# Designing a minibinder against Flavobacteriaceae thioredoxin 1

The starting design is a 71-residue minibinder of helices and strands, and the model finds no reliable way to seat it on its target, thioredoxin 1 from Flavobacteriaceae. Every structure and outcome here is computed, and none has been confirmed by experiment.

Target: MNIKNTIASANQLDKVLKENLAVLLYFKTNSCIVGEAVEPKVVELLASYFPKIKSYSVDMETNADITAKYTAFVEPTVILFFDGKETIKKSRSFSIEELKQVIDRPYQLIFN

Starting design: SIEEFAKELKKIAKELGFDGVEEKEKYFVLIDKEKGMRIRIPKKILEYLSKKEKDFEKIIKALKKAIKEAQ

Structure prediction before any mutation:
């Protein structure tokens, strides 16, 4: 299962970051490469451990302005925002366990 | 230009220990054959940056940082 919601414009993204305490952006292209599926594992991680994080996918090619602003040049890139502030950025070579470990502390701080 | 980015990506790849850079229709790929690692950079992002940011060195610095962090 992939991330259901998408970011389609910079204005939408600004609103999402303003209105939500915790946001995950998943930067991808529409590549049909056979291999390890990272996106479903991120979805499972959030559902299991961090359900208050709102997740969105960003098509890197159709949202070049957003991609450039956050320097998400490498596919895939995951960026977490807590209280509208970019807090975590991981690209390509991350494990789900690594992602879980780095999200946990800021998540607990903002929601407990 | 895409040609200028290709030159700079080859320099970055060599500096960071990649075996080379392949150019595909829609992206560049930095290749580390020993690790089986491939890092993809969409050309459309680079085209956008060249139109919006006139300081080419600033763009290259950000690109190198992103590649190093992905490594």
């Amino acid at each position: 299962m992939n991330i259901k919601n998408t970011i389609a414009s910079a204005n939408q993204l600004d609103k999402v970051l303003k209105e939500n305490l915790a946001v995950l952006l998943y930067f991808k292209t529409n590549s049909c490469i056979v291999g390890e599926a990272v996106e479903p594992k991120v979805v499972e991680l959030l559902a299991s451990y961090f359900p208050k994080i709102k997740s969105y996918s960003v098509d890197m090619e159709t949202n070049a302005d957003i991609t450039a602003k956050y320097t998400a040049f490498v596919e895939p890139t995951v960026i977490l925002f807590f209280d509208g502030k970019e807090t975590i950025k991981k690209s390509r070579s991350f494990s789900i366990e690594e992602l879980k470990q780095v999200i946990d502390r800021p998540y607990q701080l903002i929601f407990n | 230009s895409i040609e200028e980015f290709a030159k700079e990506l080859k320099k970055i790849a060599k500096e960071l220990g990649f075996d080379g850079v392949e150019e595909k229709e829609k992206y560049f790929v930095l290749i580390d054959k020993e690790k089986g690692m491939r890092i993809r950079i969409p050309k459309k992002i680079l085209e956008y940056l060249s139109k919006k940011e006139k300081d080419f060195e600033k763009i290259i610095k950000a690109l190198k940082k992103a590649i190093k962090e992905a490594q």

Each design modifies the baseline, the best sequence so far, and is compared with it. Residues are the binder's unless marked as the target's.

## Arg38Ser, Ala70Leu

Q: What happens with serine in place of Arg38 and leucine in place of Ala70?

A: Predicted affinity decreases. Strand 3 loses a positive charge and helix 3 gains bulk, but without a reliable pose, contacts cannot explain the drop.

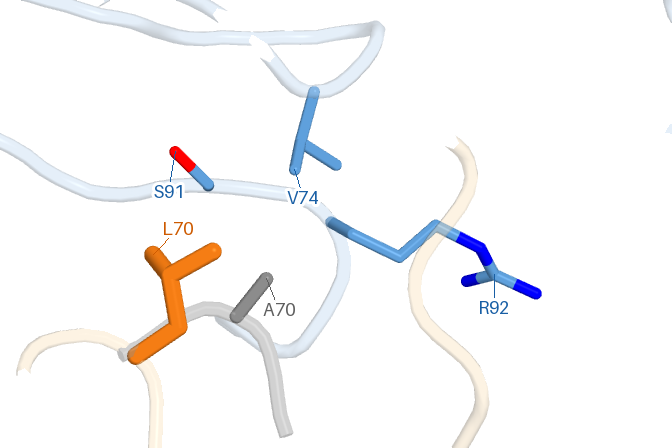
Ala70Leu is shown with target Val74, Ser91 and Arg92, with old side chains gray, new ones orange and target residues blue. The close-ups each come from a single predicted structure, whose polar contacts are dashed; the text goes by what most predictions agree on, which may be fewer bonds.

## Leu49Met, Ala70Arg

Q: How does methionine in place of Leu49 fare alongside arginine in place of Ala70?

A: Predicted affinity is lower. Helix 2 gains a more flexible side chain and helix 3 a long, charged one. The pose stays uncertain.

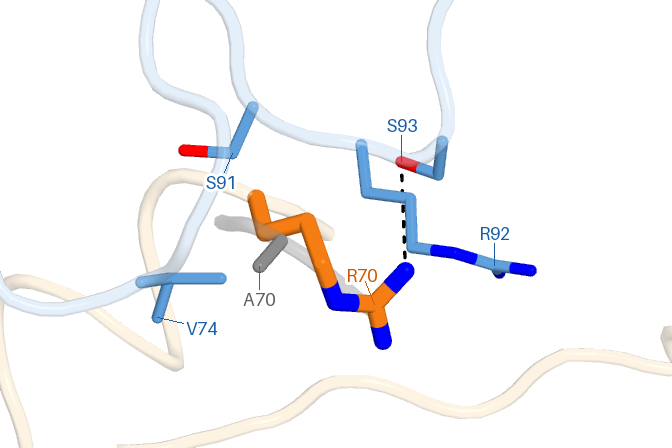
Ala70Arg is shown with target Val74, Ser91, Arg92 and Ser93.

## Val21Ala, Leu30Ile, Arg40Lys, Glu69Met

Q: What follows from alanine in place of Val21, isoleucine for Leu30, lysine for Arg40 and methionine for Glu69?

A: Predicted affinity is about the same. Three mild strand replacements and a lost charge on helix 3 leave the binder unplaced, and the baseline stands.

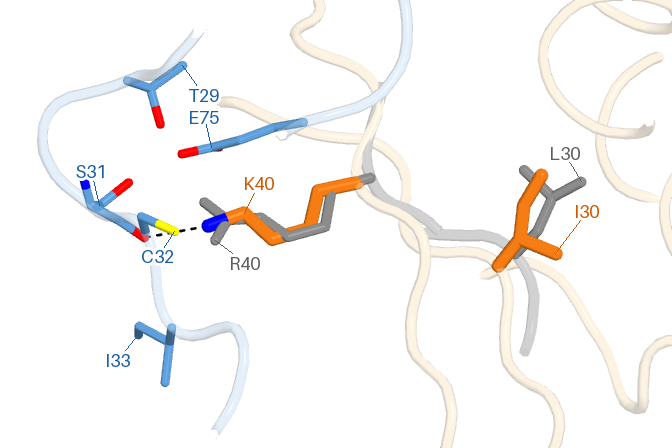
Arg40Lys and Leu30Ile appear with target Thr29, Ser31, Cys32, Ile33 and Glu75.

## Leu49Trp, Glu69Ser

Q: What about tryptophan in place of Leu49 and serine in place of Glu69?

A: The design is less likely to bind, by the model. Helix 2 takes a large ring and helix 3 sheds a charge, with no dependable contacts to interpret.

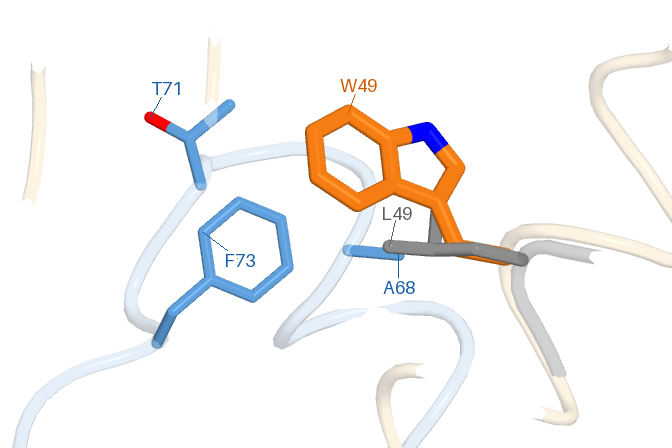
Leu49Trp is shown with target Ala68, Thr71 and Phe73.

## Ala62Gly, Glu69Lys

Q: What does glycine in place of Ala62 do, together with lysine in place of Glu69?

A: Predicted affinity decreases. Both sit in helix 3, which glycine may loosen, but no trustworthy pose supports an explanation.

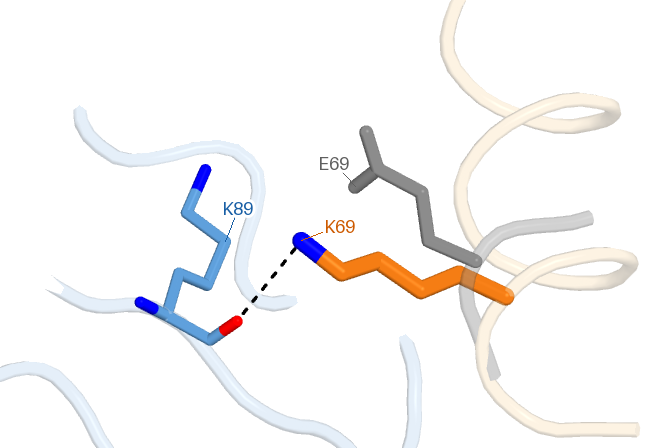
Glu69Lys is shown with target Lys89.

## Ile39Val, Arg40Lys, Ile45Val

Q: What comes of valine in place of Ile39, lysine for Arg40 and valine for Ile45?

A: Predicted affinity is far higher, and this becomes the baseline. A confident pose appears. On strand 3, Val39 rests against target Val74, while Lys40 hydrogen-bonds to target Ser31 and holds target Glu75 through a salt bridge and a backbone-to-backbone hydrogen bond. Val45 on helix 2 nestles against target Thr67, Ala68 and Phe73.

Each valine is one carbon smaller than isoleucine, perhaps allowing a closer fit. Lys40 brought no gain in its earlier combination, but no replacement is isolated here.

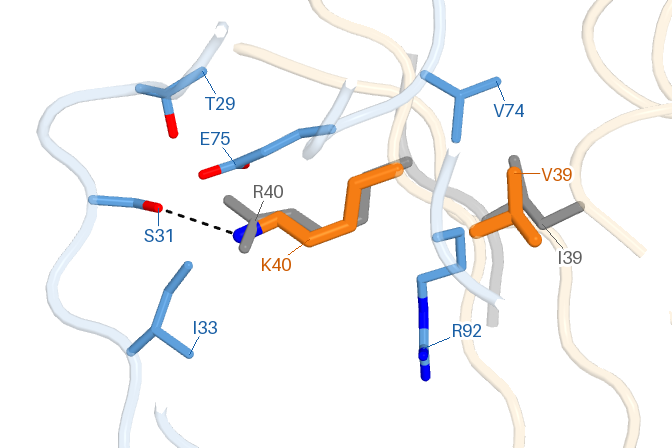
Arg40Lys and Ile39Val appear with target Thr29, Ser31, Ile33, Val74, Glu75 and Arg92.

## Met37Glu, Val45Phe, Ala70Glu

Q: How does the binder fare with glutamate in place of Met37 and Ala70, and phenylalanine for Val45?

A: Predicted affinity decreases sharply, and the pose becomes unreliable. In the baseline, Met37 on strand 3 lies against target Arg92, and Ala70 touches target Val74 and Ser91, with a backbone hydrogen bond to target Ser93. Charges may suit these packing sites poorly, and phenylalanine may overfill valine's space.

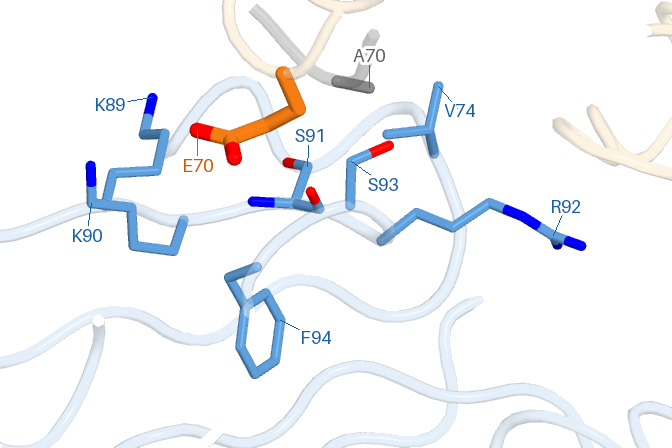
Ala70Glu is shown with target Val74 and the target stretch from Lys89 to Phe94.

## Leu49Tyr, Ala62Leu, Ala70Asp

Q: What happens with tyrosine in place of Leu49, leucine for Ala62 and aspartate for Ala70?

A: Predicted affinity is much lower, with no dependable pose. The baseline's Leu49 meets target Ala68 and Phe73, while Ala62 only grazes that ring. Tyrosine's bulk or a charge beside target Val74 could be responsible, but the effects cannot be separated.

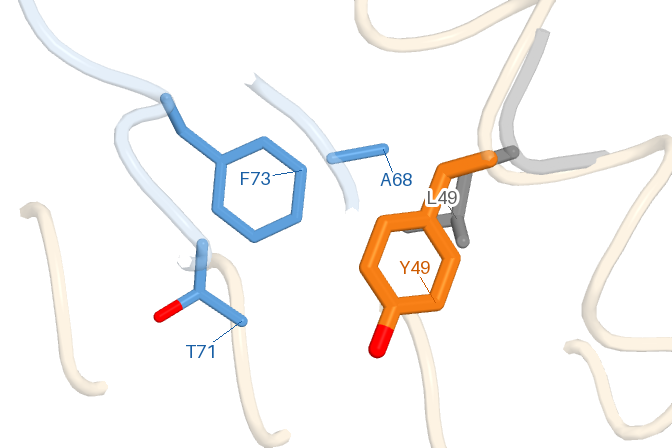
Leu49Tyr is shown with target Ala68, Thr71 and Phe73.

## Met37Leu, Leu46Tyr

Q: What about leucine in place of Met37 and tyrosine in place of Leu46?

A: Predicted affinity decreases. Leu37 still rests on target Arg92, but Tyr46 on helix 2 loses leucine's contact with target Phe73. Leu49 also leaves that ring, and backbone hydrogen bonds from Arg38 to target Arg92 and Lys40 to target Glu75 disappear. New contacts, Lys26 with target Glu61 and Ala66 with target Thr71, apparently do not compensate.

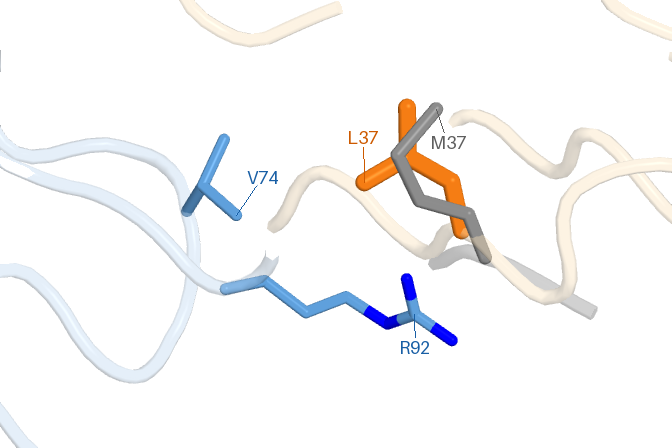
Met37Leu appears with target Val74 and Arg92, with the old binder laid onto the new pose.

## Arg38Tyr, Pro42Val, Val45Ile, Ala70Arg

Q: What follows from tyrosine in place of Arg38, valine for Pro42, isoleucine for Val45 and arginine for Ala70?

A: The design is far less likely to bind, by the model, and its placement is uncertain. Pro42 on strand 3 had rested on target Met60, and Arg38 had made a backbone hydrogen bond to target Arg92. Losing proline's rigidity or crowding positions 45 and 70 could each contribute.

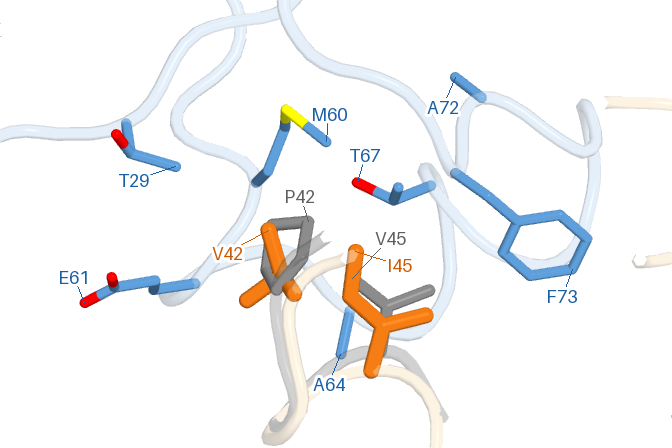
Val45Ile and Pro42Val appear with target Thr29, Met60, Glu61, Ala64, Thr67, Ala72 and Phe73.

## Lys26Arg, Ala62Leu

Q: What does arginine in place of Lys26 do, together with leucine in place of Ala62?

A: Predicted affinity increases greatly, and both replacements enter the baseline. Loop residue Lys26 only brushed target Glu61, whereas arginine forms a salt bridge with it. Leu62 reaches target Thr71 and Phe73, apparently filling space that alanine left open. Val45 gains target Met60, while Lys40 loses its hydrogen bond to target Ser31.

Leu62 also belonged to an earlier losing design, which suggests that its companions caused that loss.

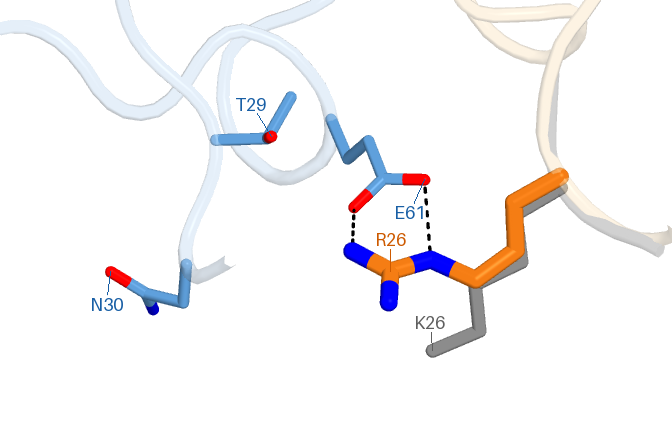
Lys26Arg is shown with target Thr29, Asn30 and Glu61.

## Ser1Met, Glu23Asn, Ile31Val, Ser50Gly

Q: What comes of methionine in place of Ser1, asparagine for Glu23, valine for Ile31 and glycine for Ser50?

A: Predicted affinity is higher, and all four are carried forward. They lie at the N-terminus, in strands 1 and 2, and in helix 2. None steadily touches the target before or after, so contacts do not explain the gain.

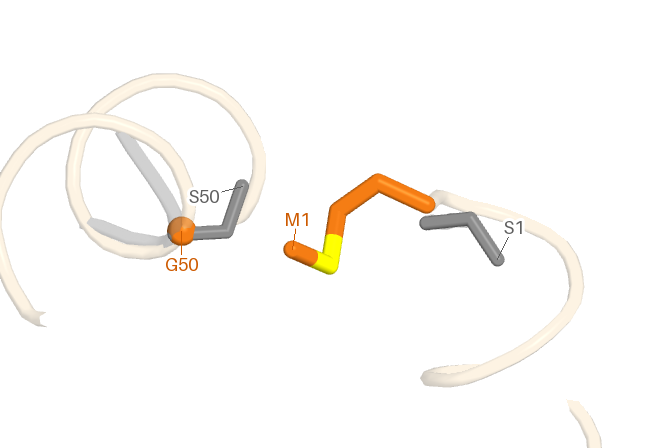
Ser1Met and Ser50Gly are shown, with no target residue close enough to draw.

## Ile41Val, Tyr48Thr, Ala70Thr

Q: How does valine in place of Ile41 fare, with threonine in place of both Tyr48 and Ala70?

A: Predicted affinity is far lower. Val41 on strand 3 only skims target Phe73, where isoleucine packed. Thr48 on helix 2 keeps target Ala64 and Asp65 but loses target Ala68. Thr70 trades packing on target Ser91 for Arg92 and loses the backbone hydrogen bond to the latter. Leu62 also leaves target Thr71. Thinner packing plausibly contributes.

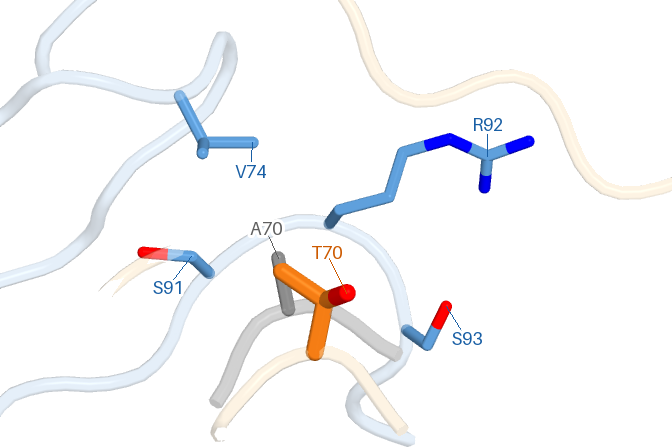
Ala70Thr is shown with target Val74, Ser91, Arg92 and Ser93.

## Arg38Pro, Lys40Ala, Val45Leu, Leu62Phe

Q: What happens with proline in place of Arg38, alanine for Lys40, leucine for Val45 and phenylalanine for Leu62?

A: Predicted affinity decreases steeply. Position 38 remains marginal to the interface. Ala40 keeps the backbone bond to target Glu75 but cannot form the salt bridge. Leu45 exchanges target Met60 for Ala64, and Phe62 loses target Thr71. Although Tyr27 gains target Ile33, both Ile41 and Leu46 leave target Phe73, suggesting that the larger side chains disturb the hydrophobic cluster.

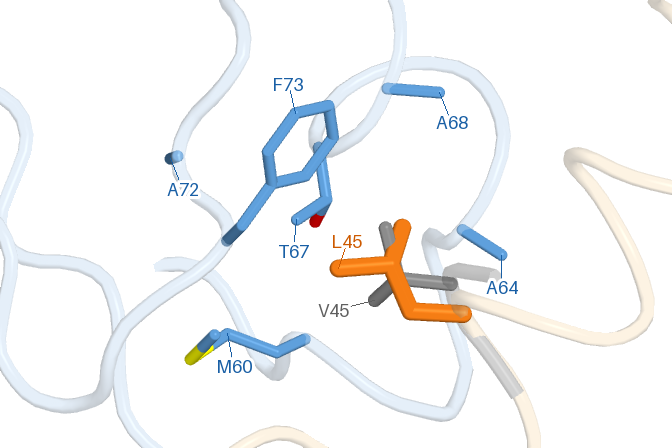
Val45Leu is shown with target Met60, Ala64, Thr67, Ala68, Ala72 and Phe73.

## Lys40Arg, Leu49Ala

Q: What about arginine in place of Lys40 and alanine in place of Leu49?

A: Predicted affinity is much lower, and the binder shifts. Arg40 keeps the salt bridge, but its backbone pairs with target Phe73 while Arg38 takes over the backbone bond to target Glu75. Ala49 loses target Ala68 and Phe73, Val39 leaves target Val74, and Val45 leaves target Met60. Keeping the charge seems insufficient when strand pairing slips and packing thins.

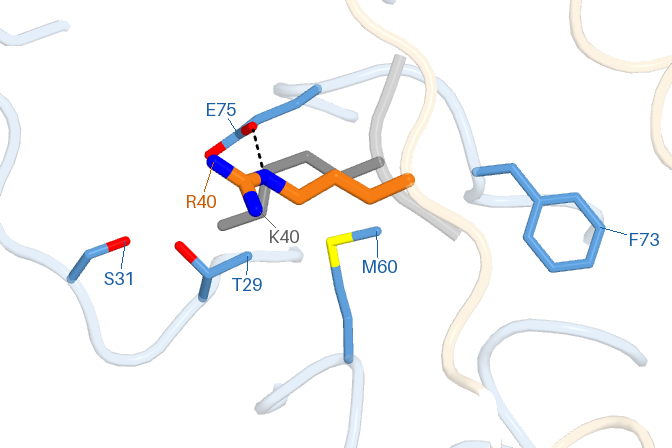
Lys40Arg appears with target Thr29, Ser31, Met60, Phe73 and Glu75, with the old binder laid onto the new pose.

## Arg26Tyr, Tyr27Met, Ile41Trp, Gln71Asn

Q: What follows from tyrosine in place of Arg26, methionine for Tyr27, tryptophan for Ile41 and asparagine for Gln71?

A: By the model, binding is much less likely, and no reliable pose remains. The replacements remove the charge facing target Glu61 and the strand 2 tyrosine that hydrogen-bonds to target Thr29. Tryptophan may also crowd target Phe73. Terminal Gln71 had made only glancing contact.

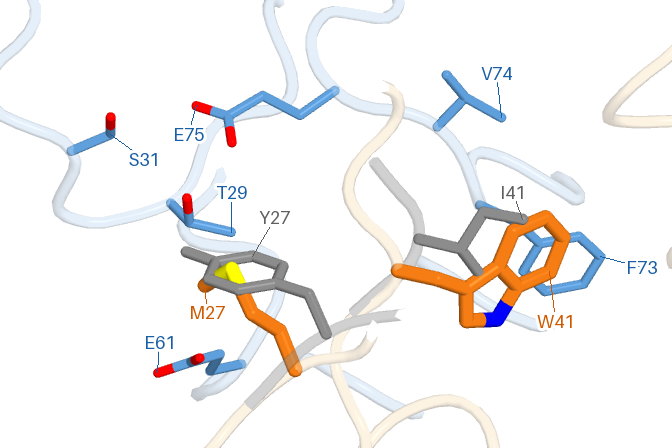
Tyr27Met and Ile41Trp appear with target Thr29, Ser31, Glu61, Phe73, Val74 and Glu75.

## Arg26Glu, Lys40Trp, Val45Asp, Leu63Ile

Q: What comes of glutamate in place of Arg26, tryptophan for Lys40, aspartate for Val45 and isoleucine for Leu63?

A: Predicted affinity decreases greatly, and the pose moves. The salt bridges to target Glu61 and Glu75 vanish. Trp40 packs broadly and hydrogen-bonds to target Glu75, but its backbone pairs with target Phe73. Asp45 retains only target Ala68, as might be expected of a charge on a largely nonpolar patch. Ile63 on helix 3 keeps leucine's contact with target Phe73.

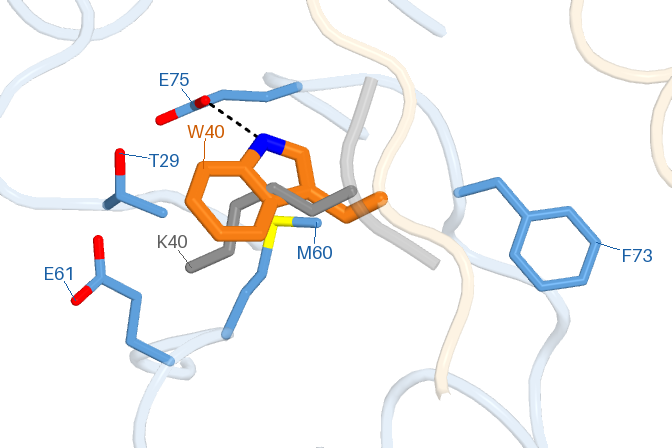
Lys40Trp appears with target Thr29, Met60, Glu61, Phe73 and Glu75, with the old binder laid onto the new pose.

## Ile59Val, Glu69Ile, Ala70Leu

Q: How does helix 3 fare with valine in place of Ile59, isoleucine for Glu69 and leucine for Ala70?

A: Predicted affinity is far lower. Neither Val59 nor Ile69 steadily touches the target, and their predecessors had little or no contact. Leu70 still meets target Val74 and Ser91 but loses the backbone hydrogen bonds to target Arg92 and Ser93, perhaps because its bulk holds the helix away. Tyr27 also leaves target Thr29, and Ile41 leaves target Phe73.

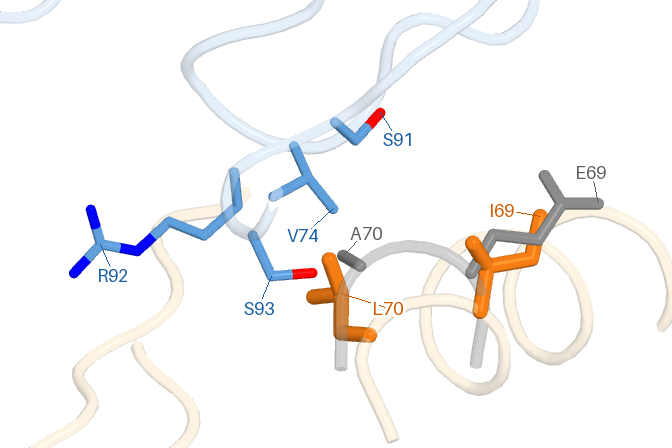
Ala70Leu and Glu69Ile appear with target Val74, Ser91, Arg92 and Ser93.

## Arg26Phe, Lys44Trp, Leu46Arg

Q: What happens with phenylalanine in place of Arg26, tryptophan for Lys44 and arginine for Leu46?

A: Predicted affinity decreases sharply, and the model cannot place the binder with confidence. Arg26 and helix 2's Lys44 both met target Glu61, and neutral rings cannot complement its charge. Arg46 puts a charge where leucine packed against target Phe73. Any of these may contribute.

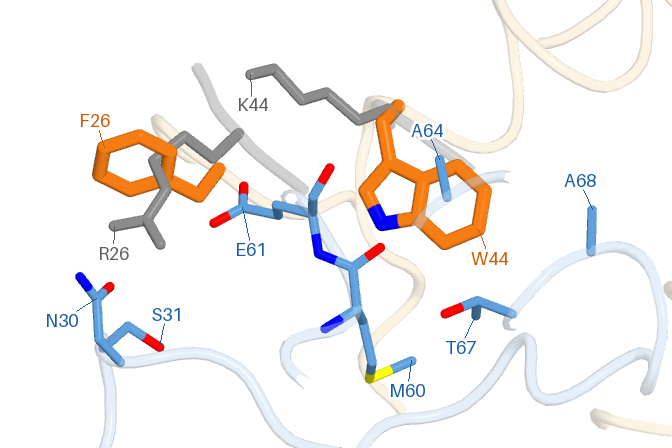
Lys44Trp and Arg26Phe, laid onto the earlier pose, appear with target Asn30, Ser31, Met60, Glu61, Ala64, Thr67 and Ala68.

## The best design and what the target wants

The best design combines Val39, Lys40 and Val45 with Arg26 and Leu62, plus Met1, Asn23, Val31 and Gly50. Its predicted affinity is far higher than the starting design's, and its modelled interface is confident.

Final design: MIEEFAKELKKIAKELGFDGVENKERYFVLVDKEKGMRVKIPKKVLEYLGKKEKDFEKIIKLLKKAIKEAQ

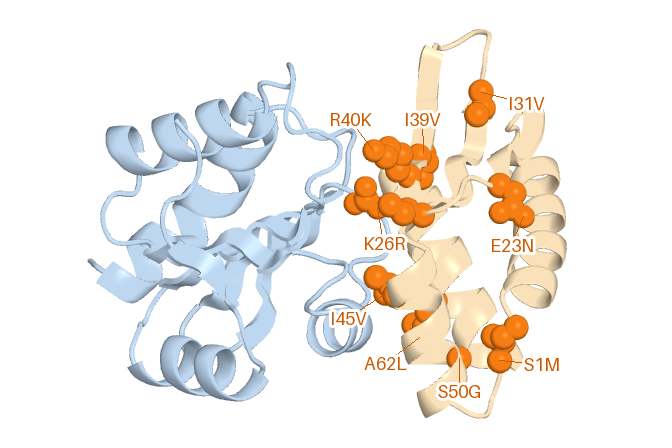
The final complex shows the target in pale blue, the binder in pale orange and side chains that differ from the start as orange spheres.

The predictions favor an aliphatic cluster around target Phe73, made of Ile41, Val45, Leu46, Leu49, Leu62, Leu63 and Ala66. Around it, Tyr48 covers target Ala64, Asp65 and Ala68, Pro42 meets target Thr29 and Met60, and Met37 and Val39 lie against target Arg92, with Val39 also on target Val74.

Among polar contacts, they favor positive charges facing the target's glutamates: Arg26 and Lys44 at Glu61, and Lys40 at Glu75, where the backbones also pair. Tyr27 hydrogen-bonds to target Thr29. Position 70 appears to need a side chain as small as alanine, allowing backbone hydrogen bonds to target Arg92 and Ser93.

The predictions disfavor enlarging Val45 or Ala70, putting aromatic rings or charges into the cluster, trimming Ile41, Tyr48 or Leu49, and removing either salt bridge. Because every design combines replacements, these preferences are inferred from patterns across designs.